# Reading a nanobody interface on a winged helix domain

The surface our binder covers is made of helices and neighboring strands, and it mixes nonpolar patches with lysine side chains. It belongs to an ArnR1-like winged helix-turn-helix domain-containing protein from Candidatus Moranbacteria. The binder is a nanobody of 119 residues. All structures and binding effects described here are computed, and none is measured.

Target sequence: MSTNRYSRIIAVLADTKRPLSILLLTRRVNERYLKEYAPSLVGGDVKILIAQGFIEIDDKKCFLLTSLGITCSEANGEKDRSNDRFCLV

Starting nanobody: EVQLVESGGGVVQPGGSLRLSCAASGSTISGHLMAWYRQAPGKQRELVALITDGGSTQSADSVKGRFTISRVNAKDTVYLQMNSLRPEDTALYYCYMLILDLDDASVYWGQGTLVTVSS

The two are predicted to dock like this:
């Protein structure tokens, strides 16, 4: 449960060509993973991921991966089958 | 304008305790993630502890069991209780506020309060 949502958010940001707003990020996570997460729930996760250094905010208030987030995305891809795996650095 | 002002830093012996405070002005802290970071000389700034708007907390492994973050929304204040202090906890400690809603995504930092742990 739970920690898979962090990995899903990071994976969507890694695949995108541009930074995403909370609404667009939430839609893409829900579409890719067949979920119905509320934007407020995804927003809460993004807050934690920003504080932990995986996500940063651009000048248009959109979200993108930091270098640490990109590294985490690559590591998570190798362990995507674990339902409780996330980069905990 | 939003401002975060830390206080409570000082010099303490190993094994001692300190309590840091961070007072916010220009915004309430209610609804926002608050955190403490630290930066030791020659090192990168690192997350020490965070507390969500719902009150859930996370701490760096190096401080788990010794440091406790808390918040009192009515006072717009966040605290860091630091127990069993070690020389490696010596650093400049920064308060952090993240505002994130549909119309805003902003980060605010305090100027820092110095904690020195030495005999």
């Amino acid at each position: 449960m739970s920690t898979n949502r962090y990995s899903r958010i990071i994976a969507v940001l890694a695949d995108t060509k541009r930074p995403l707003s909370i609404l667009l990020l939430t839609r893409r996570v829900n579409e890719r993973y067949l979920k119905e997460y509320a934007p407020s729930l995804v927003g809460g996760d993004v807050k934690i991921l920003i504080a932990q250094g995986f996500i940063e905010i651009d000048d248009k208030k959109c979200f993108l991966l930091t270098s640490l987030g990109i590294t985490c995305s690559e590591a998570n891809g190798e362990k995507d089958r674990s339902n409780d795996r996330f980069c905990l650095v | 304008e939003v401002q975060l002002v830390e206080s409570g830093g000082g010099v303490v012996q190993p094994g001692g305790s300190l309590r840091l405070s961070c007072a916010a002005s220009g915004s309430t802290i209610s609804g926002h993630l608050m955190a403490w970071y630290r930066q030791a000389p020659g090192k990168q700034r690192e997350l020490v502890a965070l507390i969500t708007d719902g009150g859930s907390t996370q701490s760096a492994d190096s401080v788990k069991g010794r440091f406790t973050i808390s918040r009192v929304n009515a006072k717009d204040t966040v605290y860091l209780q630091m127990n069993s202090l070690r020389p490696e906890d010596t650093a400049l400690y920064y308060c952090y506020m993240l505002i994130l809603d549909l119309d805003d995504a902003s980060v605010y930092w305090g100027q820092g309060t110095l904690v020195t742990v030495s005999s």

Numbering is sequential along each chain and follows no antibody scheme. The target presents Ile22, Leu23, Lys47, Ile48, Ile50, Ala51 and Gln52 from helices, and Ile57, Lys61 and Phe63 from strands. The nanobody's CDR1 and CDR2 loops and part of its framework meet the helical stretch around target Lys47, while CDR3 spans both helices and strands.

Each mutant carries substitutions in the nanobody and is compared with the current lead, the best design up to that point.

## 1. Ser56 to Asp and Leu100 to Val

Bottom line on Ser56 to Asp with Leu100 to Val: improved predicted binding. Position 56, in CDR2, has no persistent target contact with either residue. In CDR3, Val100 touches target Ile22, Lys47 and Phe63, as leucine does, so a shorter nonpolar side chain suffices there. The contacts do not explain the gain, and this pair cannot tell us which substitution supplies it. Both are carried forward in the new lead.

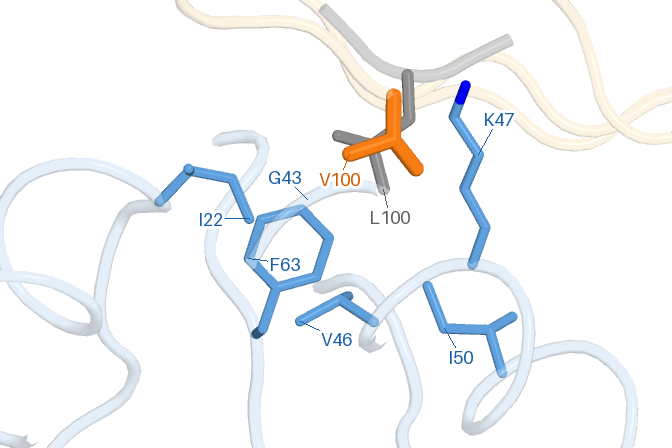
Leu100 to Val near target Ile22, Lys47 and Phe63, with the old side chain gray, the new one orange and target residues blue. Here and below, any dashes link polar atoms that lie close in one sampled model; a bond that most other predictions lack is treated as absent in the text.

## 2. Leu33 to Pro and Ala105 to Ile

If we introduce Leu33 to Pro and Ala105 to Ile, the prediction is much looser binding. The mutant has no reliable docked structure. In the lead, Leu33 of CDR1 rests against target Lys47, Ile48 and Ala51, and Ala105 of CDR3 against target Ile57, Lys61 and Phe63. Proline restricts the backbone and isoleucine adds bulk, so either could be responsible. We keep the lead.

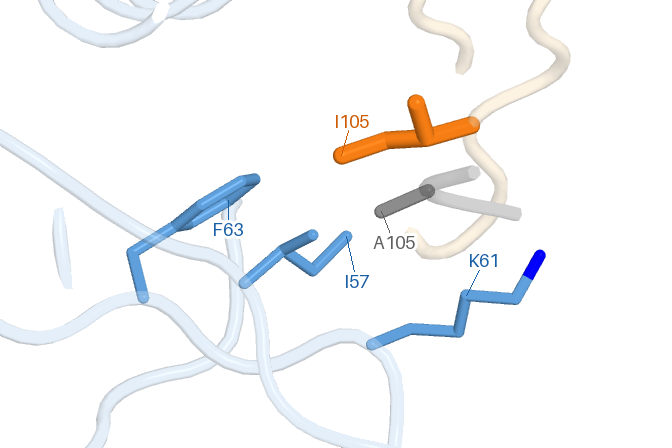
Ala105 to Ile beside target Ile57, Lys61 and Phe63.

## 3. Gly31 to Asp

Modeling suggests that, with Gly31 to Asp, the binder retains its affinity. This CDR1 position forms a backbone hydrogen bond to target Lys47 before and after. Such a bond needs no particular side chain, and the added carboxylate finds no partner. The lead keeps Gly31.

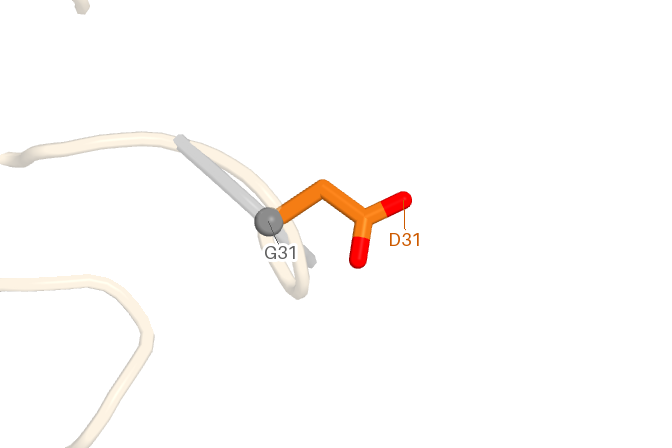
Gly31 to Asp, with no target residue near enough to be drawn.

## 4. Leu98 to Val

The bottom line on Leu98 to Val is improved predicted binding. In CDR3, valine preserves leucine's contacts with target Lys47 and Ile50. The new contacts appear nearby: binder Tyr96 now meets target Ala51, and binder Val100 reaches target Gly43. We can infer that a more compact nonpolar side chain lets the loop settle against the helix. This mutant becomes the current lead.

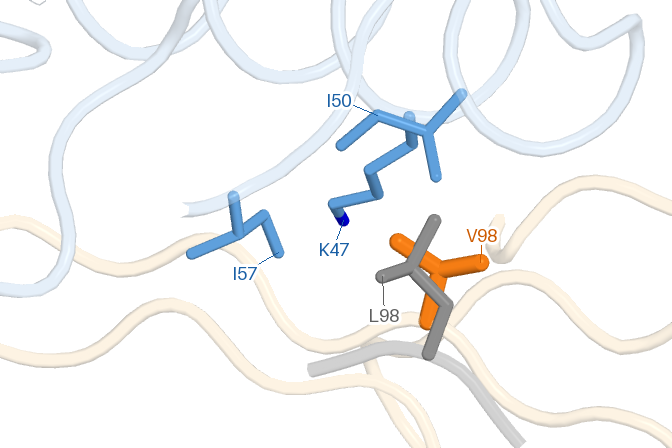
Leu98 to Val with target Lys47, Ile50 and Ile57.

## 5. Asp53 to Tyr

If we introduce Asp53 to Tyr, we see much looser binding in the model. Asp53, in CDR2, forms a salt bridge with target Lys47, whereas tyrosine makes no lasting contact. Binder Leu47 also parts from target Gln52, and binder Val100 from target Gly43. The charge pair probably helps hold the wider interface in register, so Asp53 stays.

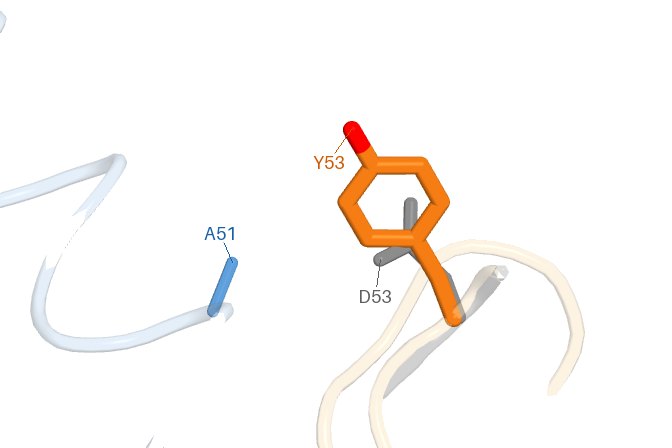
Asp53 to Tyr near target Ala51, with the old binder laid onto the new pose.

## 6. Val98 to Glu and Ser106 to Leu

Modeling suggests that, with Val98 to Glu and Ser106 to Leu, the binder loses much of its affinity. No trustworthy complex emerges. Glutamate brings a charge to where valine meets target Ile50 and Lys47, and leucine lacks a hydroxyl for the hydrogen bond between CDR3's Ser106 and target Lys61. Burying a charge is a plausible cost, but the two effects are not separated. Neither substitution is kept.

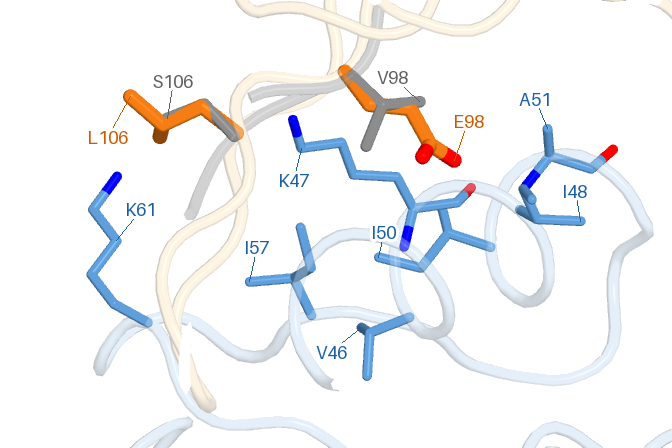
Val98 to Glu and Ser106 to Leu, laid onto the earlier design's pose, with target Lys47, Ile50, Ile57 and Lys61.

## 7. Gly31 to Glu

Bottom line on Gly31 to Glu: predicted binding is essentially unaffected. The backbone hydrogen bond to target Lys47 persists. Glutamate reaches farther than aspartate yet also gains no contact, so an acid close to a lysine does not guarantee a salt bridge. The lead stands.

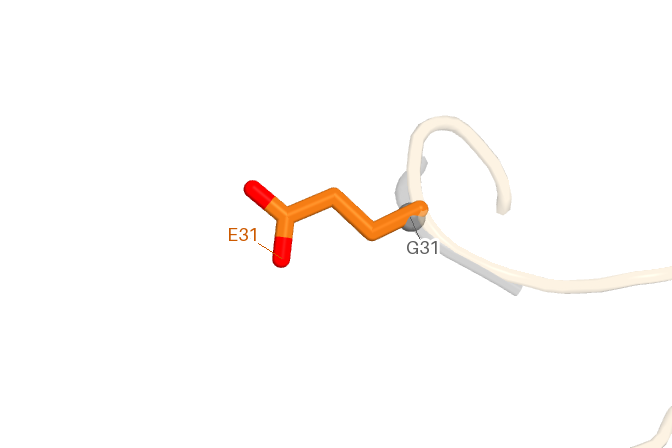
Gly31 to Glu, with no target residue within drawing range.

## 8. Tyr96 to Phe and Ala105 to Lys

If we introduce Tyr96 to Phe and Ala105 to Lys, we can expect much looser binding. Phe96 still touches target Ala51. Lys105 keeps alanine's contacts with target Ile57, Lys61 and Phe63 and adds a backbone hydrogen bond to Lys61. However, binder Leu33 loses target Ala51, and binder Val100 loses target Ile22 and Gly43. A long, positive side chain beside a target lysine may shift the loop, though the missing tyrosine hydroxyl could also matter. We discard both.

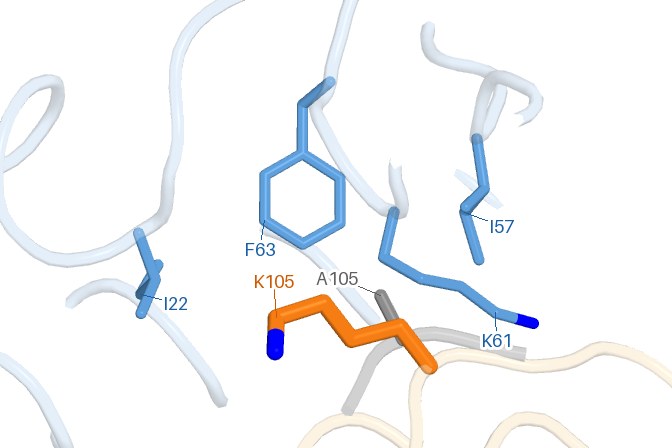
Ala105 to Lys among target Ile22, Ile57, Lys61 and Phe63.

## 9. Ala105 to Phe

Modeling suggests that, with Ala105 to Phe, affinity falls sharply. The ring keeps alanine's partners and extends to target Ile22, and the backbone forms a hydrogen bond to target Lys61. Meanwhile, binder Val100 loses Ile22, and the lead's salt bridge from binder Asp104 to Lys61 disappears. The site seems to suit a small side chain, with a larger one gaining contacts at its neighbors' expense. Ala105 stays.

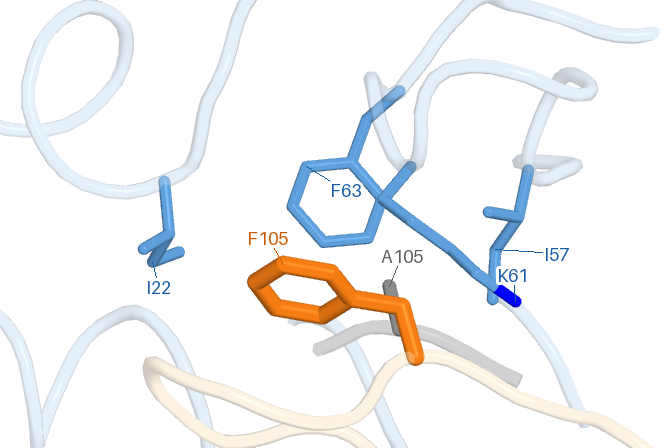
Ala105 to Phe with target Ile22, Ile57, Lys61 and Phe63.

## 10. Leu50 to Gly and Val100 to Leu

The bottom line on Leu50 to Gly with Val100 to Leu is far poorer predicted binding. The model cannot place this binder with confidence. Leu50, in CDR2, only grazes target Ile48, Ala51 and Gln52, but glycine there could leave a cavity or loosen the fold. Leucine at 100 adds bulk where valine lies against target Ile22, Gly43, Lys47 and Phe63. We cannot divide the loss between them, and the lead is unchanged.

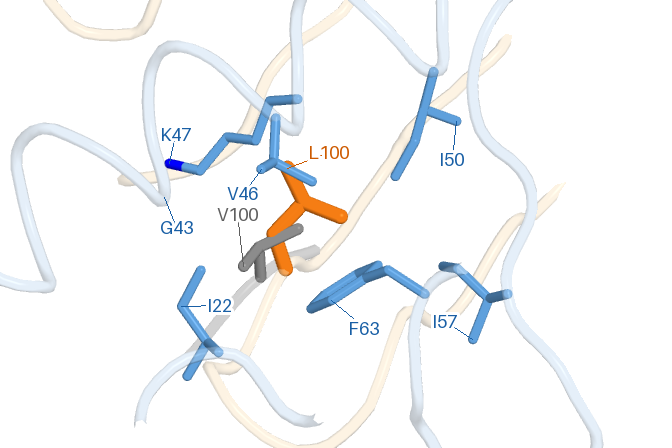
Val100 to Leu, laid onto the earlier design's pose, near target Ile22, Gly43, Lys47 and Phe63.

## 11. Leu33 to Val and Ala105 to Ser

If we introduce Leu33 to Val and Ala105 to Ser, the model gives looser binding. Val33 retains target Lys47 but no longer reaches Ile48 or Ala51, although binder Leu50 and Val98 pick up Ala51. Ser105 still touches target Ile57 and Phe63 and trades packing against Lys61 for a backbone hydrogen bond. Binder Val100 loses target Ile22, and the Asp104 salt bridge breaks. Shorter reach at 33 and added polarity at 105 may both contribute. Neither is adopted.

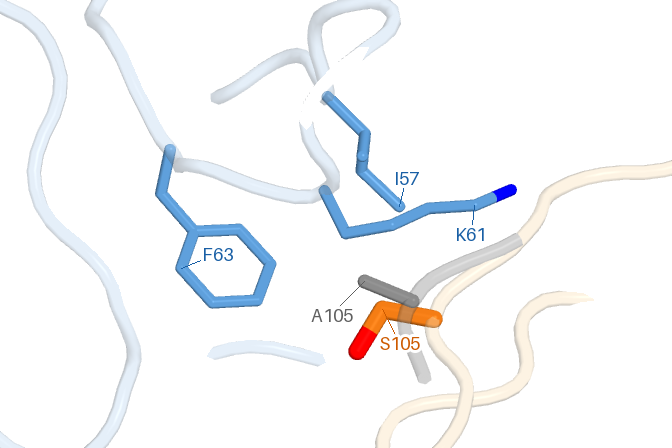
Ala105 to Ser beside target Ile57, Lys61 and Phe63.

## 12. Thr52 to Phe

Modeling suggests that, with Thr52 to Phe, the binder loses a great deal of affinity. No convincing binding mode is found. In the lead, this small CDR2 residue sits against target Ile48. An aromatic ring suits an isoleucine chemically, so the likelier difficulty is lack of room. We retain Thr52.

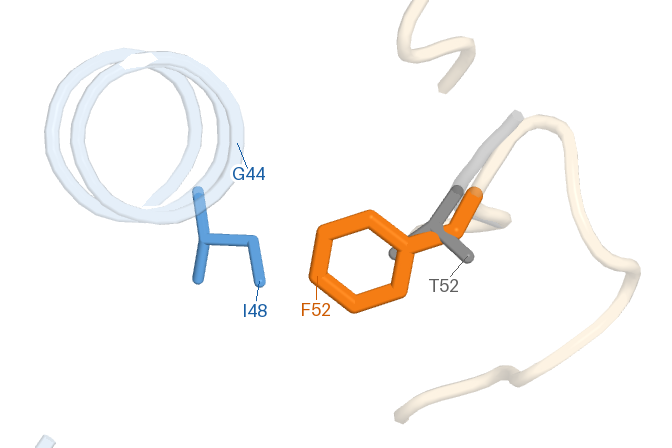
Thr52 to Phe, laid onto the earlier design's pose, next to target Gly44 and Ile48.

## 13. Val100 to Ala

Bottom line on Val100 to Ala: far poorer predicted binding. The docking becomes uncertain. Valine's branched side chain spans target Ile22, Gly43, Lys47 and Phe63, linking helices and a strand, and a lone methyl group probably leaves that space underfilled. The lead keeps Val100.

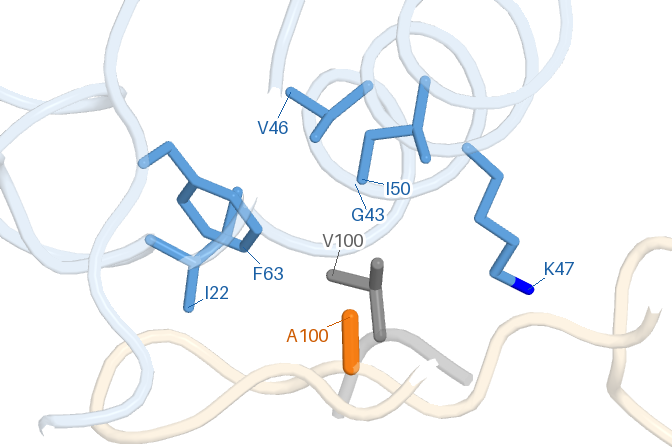
Val100 to Ala, laid onto the earlier design's pose, among target Ile22, Gly43, Lys47 and Phe63.

## 14. Val98 to Leu and Val100 to Leu

If we introduce Val98 to Leu and Val100 to Leu, the computed result is much looser binding. Both restore starting residues. Leu98 still touches target Lys47 and Ile50, while Leu100 keeps target Ile22, Lys47 and Phe63 but exchanges Gly43 for Val46. Binder Tyr96 leaves target Ala51, and binder Asp104 loses its salt bridge to target Lys61. Together, the longer side chains appear to seat CDR3 less well. Both valines stay.

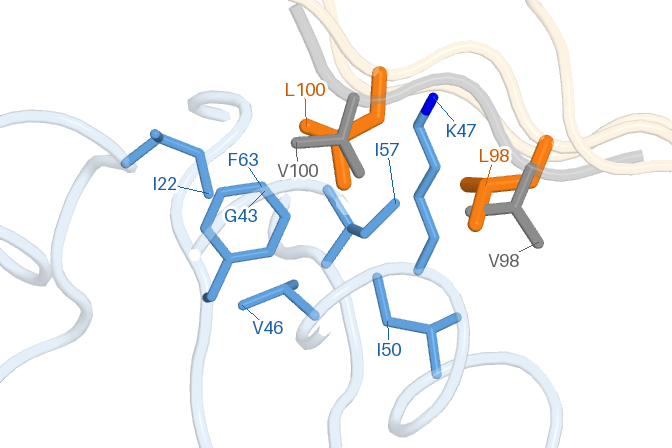
Val98 to Leu and Val100 to Leu with target Ile22, Gly43, Val46, Lys47, Ile50 and Phe63.

## 15. Asp53 to Leu

Modeling suggests that, with Asp53 to Leu, affinity drops steeply. The salt bridge to target Lys47 is gone, and no stable contact replaces it. Binder Leu33 also loses target Ala51, and binder Val100 loses target Gly43. Leucine is much closer to aspartate in shape than tyrosine is, which points to charge as the important property. The lead is unchanged.

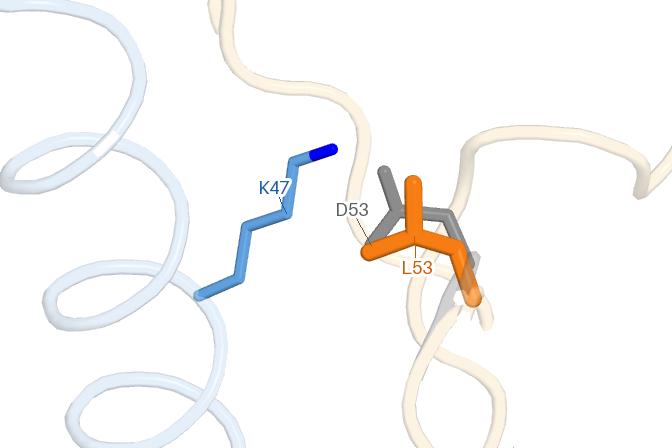
Asp53 to Leu beside target Lys47.

## 16. Asp56 to Ser and Ser106 to Ala

The bottom line on Asp56 to Ser with Ser106 to Ala is little change in predicted binding. Position 56 remains without a regular partner. Ala106 gives up the hydrogen bond to target Lys61 and just brushes target Ile57. Unless the effects cancel, neither Asp56 nor that bond contributes much, which hints that Val100 supplies the gain in mutant 1. We keep the current lead.

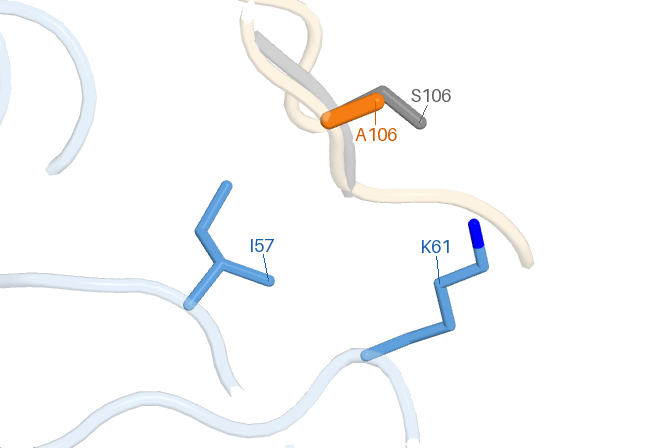
Ser106 to Ala near target Ile57 and Lys61.

## 17. Asp53 to Trp

If we introduce Asp53 to Trp, the prediction is far looser binding. No dependable arrangement of the two proteins is found. Like tyrosine and leucine, tryptophan cannot form the salt bridge with target Lys47, and its bulk may add a clash. Asp53 remains.

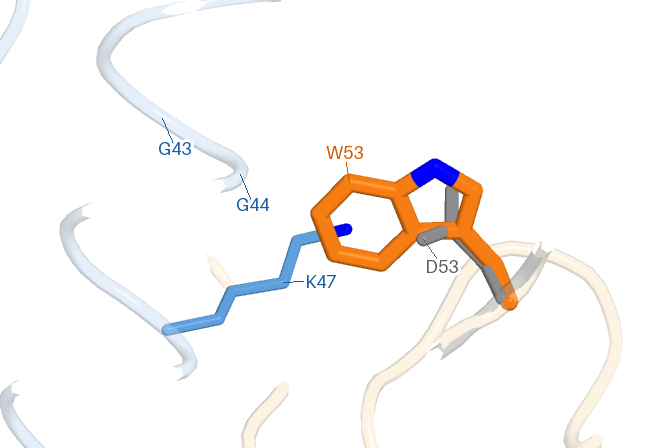
Asp53 to Trp, laid onto the earlier design's pose, near target Gly43, Gly44 and Lys47.

## 18. Leu50 to Gly and Leu102 to Ala

Modeling suggests that, with Leu50 to Gly and Leu102 to Ala, the binder loses much of its affinity. Its placement is unresolved. Alanine shortens the CDR3 side chain that meets target Leu23, and glycine removes Leu50's light contacts. Both mutants containing Gly50 lack a reliable complex, which casts suspicion on it, but neither isolates it. The lead stands.

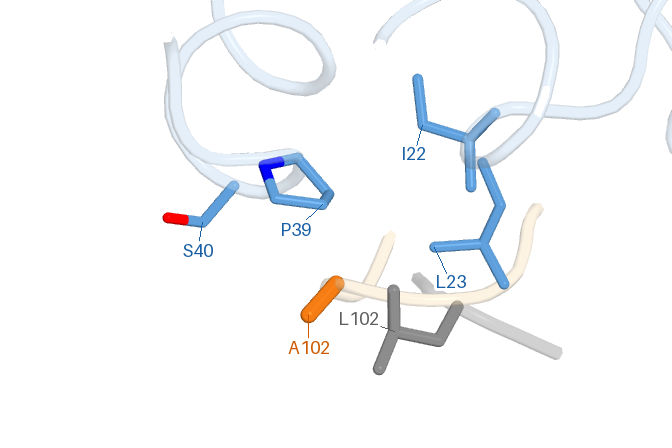
Leu102 to Ala with target Ile22, Leu23, Pro39 and Ser40.

## The final design

The best design overall is mutant 4, which carries Ser56 to Asp, Leu98 to Val and Leu100 to Val. It is predicted to bind far better than the starting nanobody, and its interface is modeled with confidence.

Final nanobody: EVQLVESGGGVVQPGGSLRLSCAASGSTISGHLMAWYRQAPGKQRELVALITDGGDTQSADSVKGRFTISRVNAKDTVYLQMNSLRPEDTALYYCYMVIVDLDDASVYWGQGTLVTVSS

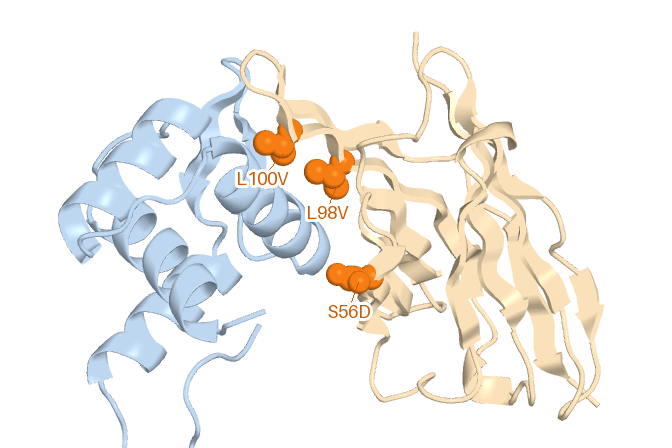
The final complex, with the target pale blue, the binder pale orange and side chains that differ from the start as orange spheres.

## What this target wants from a binder

The predictions favor an interface organized around target Lys47, with binder Asp53 pairing with its charge and compact nonpolar side chains lying alongside it. Valine is favored at binder positions 98 and 100, where it also reaches target Ile50, Ile22, Gly43 and Phe63. Size matters in both directions: at 100, alanine seems too small and leucine too long.

The models also favor small residues at binder Thr52, against target Ile48, and at Ala105, against target Ile57, Lys61 and Phe63. Binder Leu33, Leu50, Tyr96 and Leu102 are prudent to keep, although they are changed only in pairs. The Asp104 salt bridge to target Lys61 and the hydrogen bonds from binder Tyr37 and Gln58 to target Ala51 and Gln52 complete the interface, but are not tested directly. Positions 31, 56 and 106 appear to tolerate modest changes.

The predictions argue against replacing Asp53 with an uncharged, bulky residue, against aromatic rings at 52 or 105 and, less certainly, against a charge at 98 or 105 or glycine at 50. Above all, they favor side chains that fit while leaving their neighbors' contacts intact.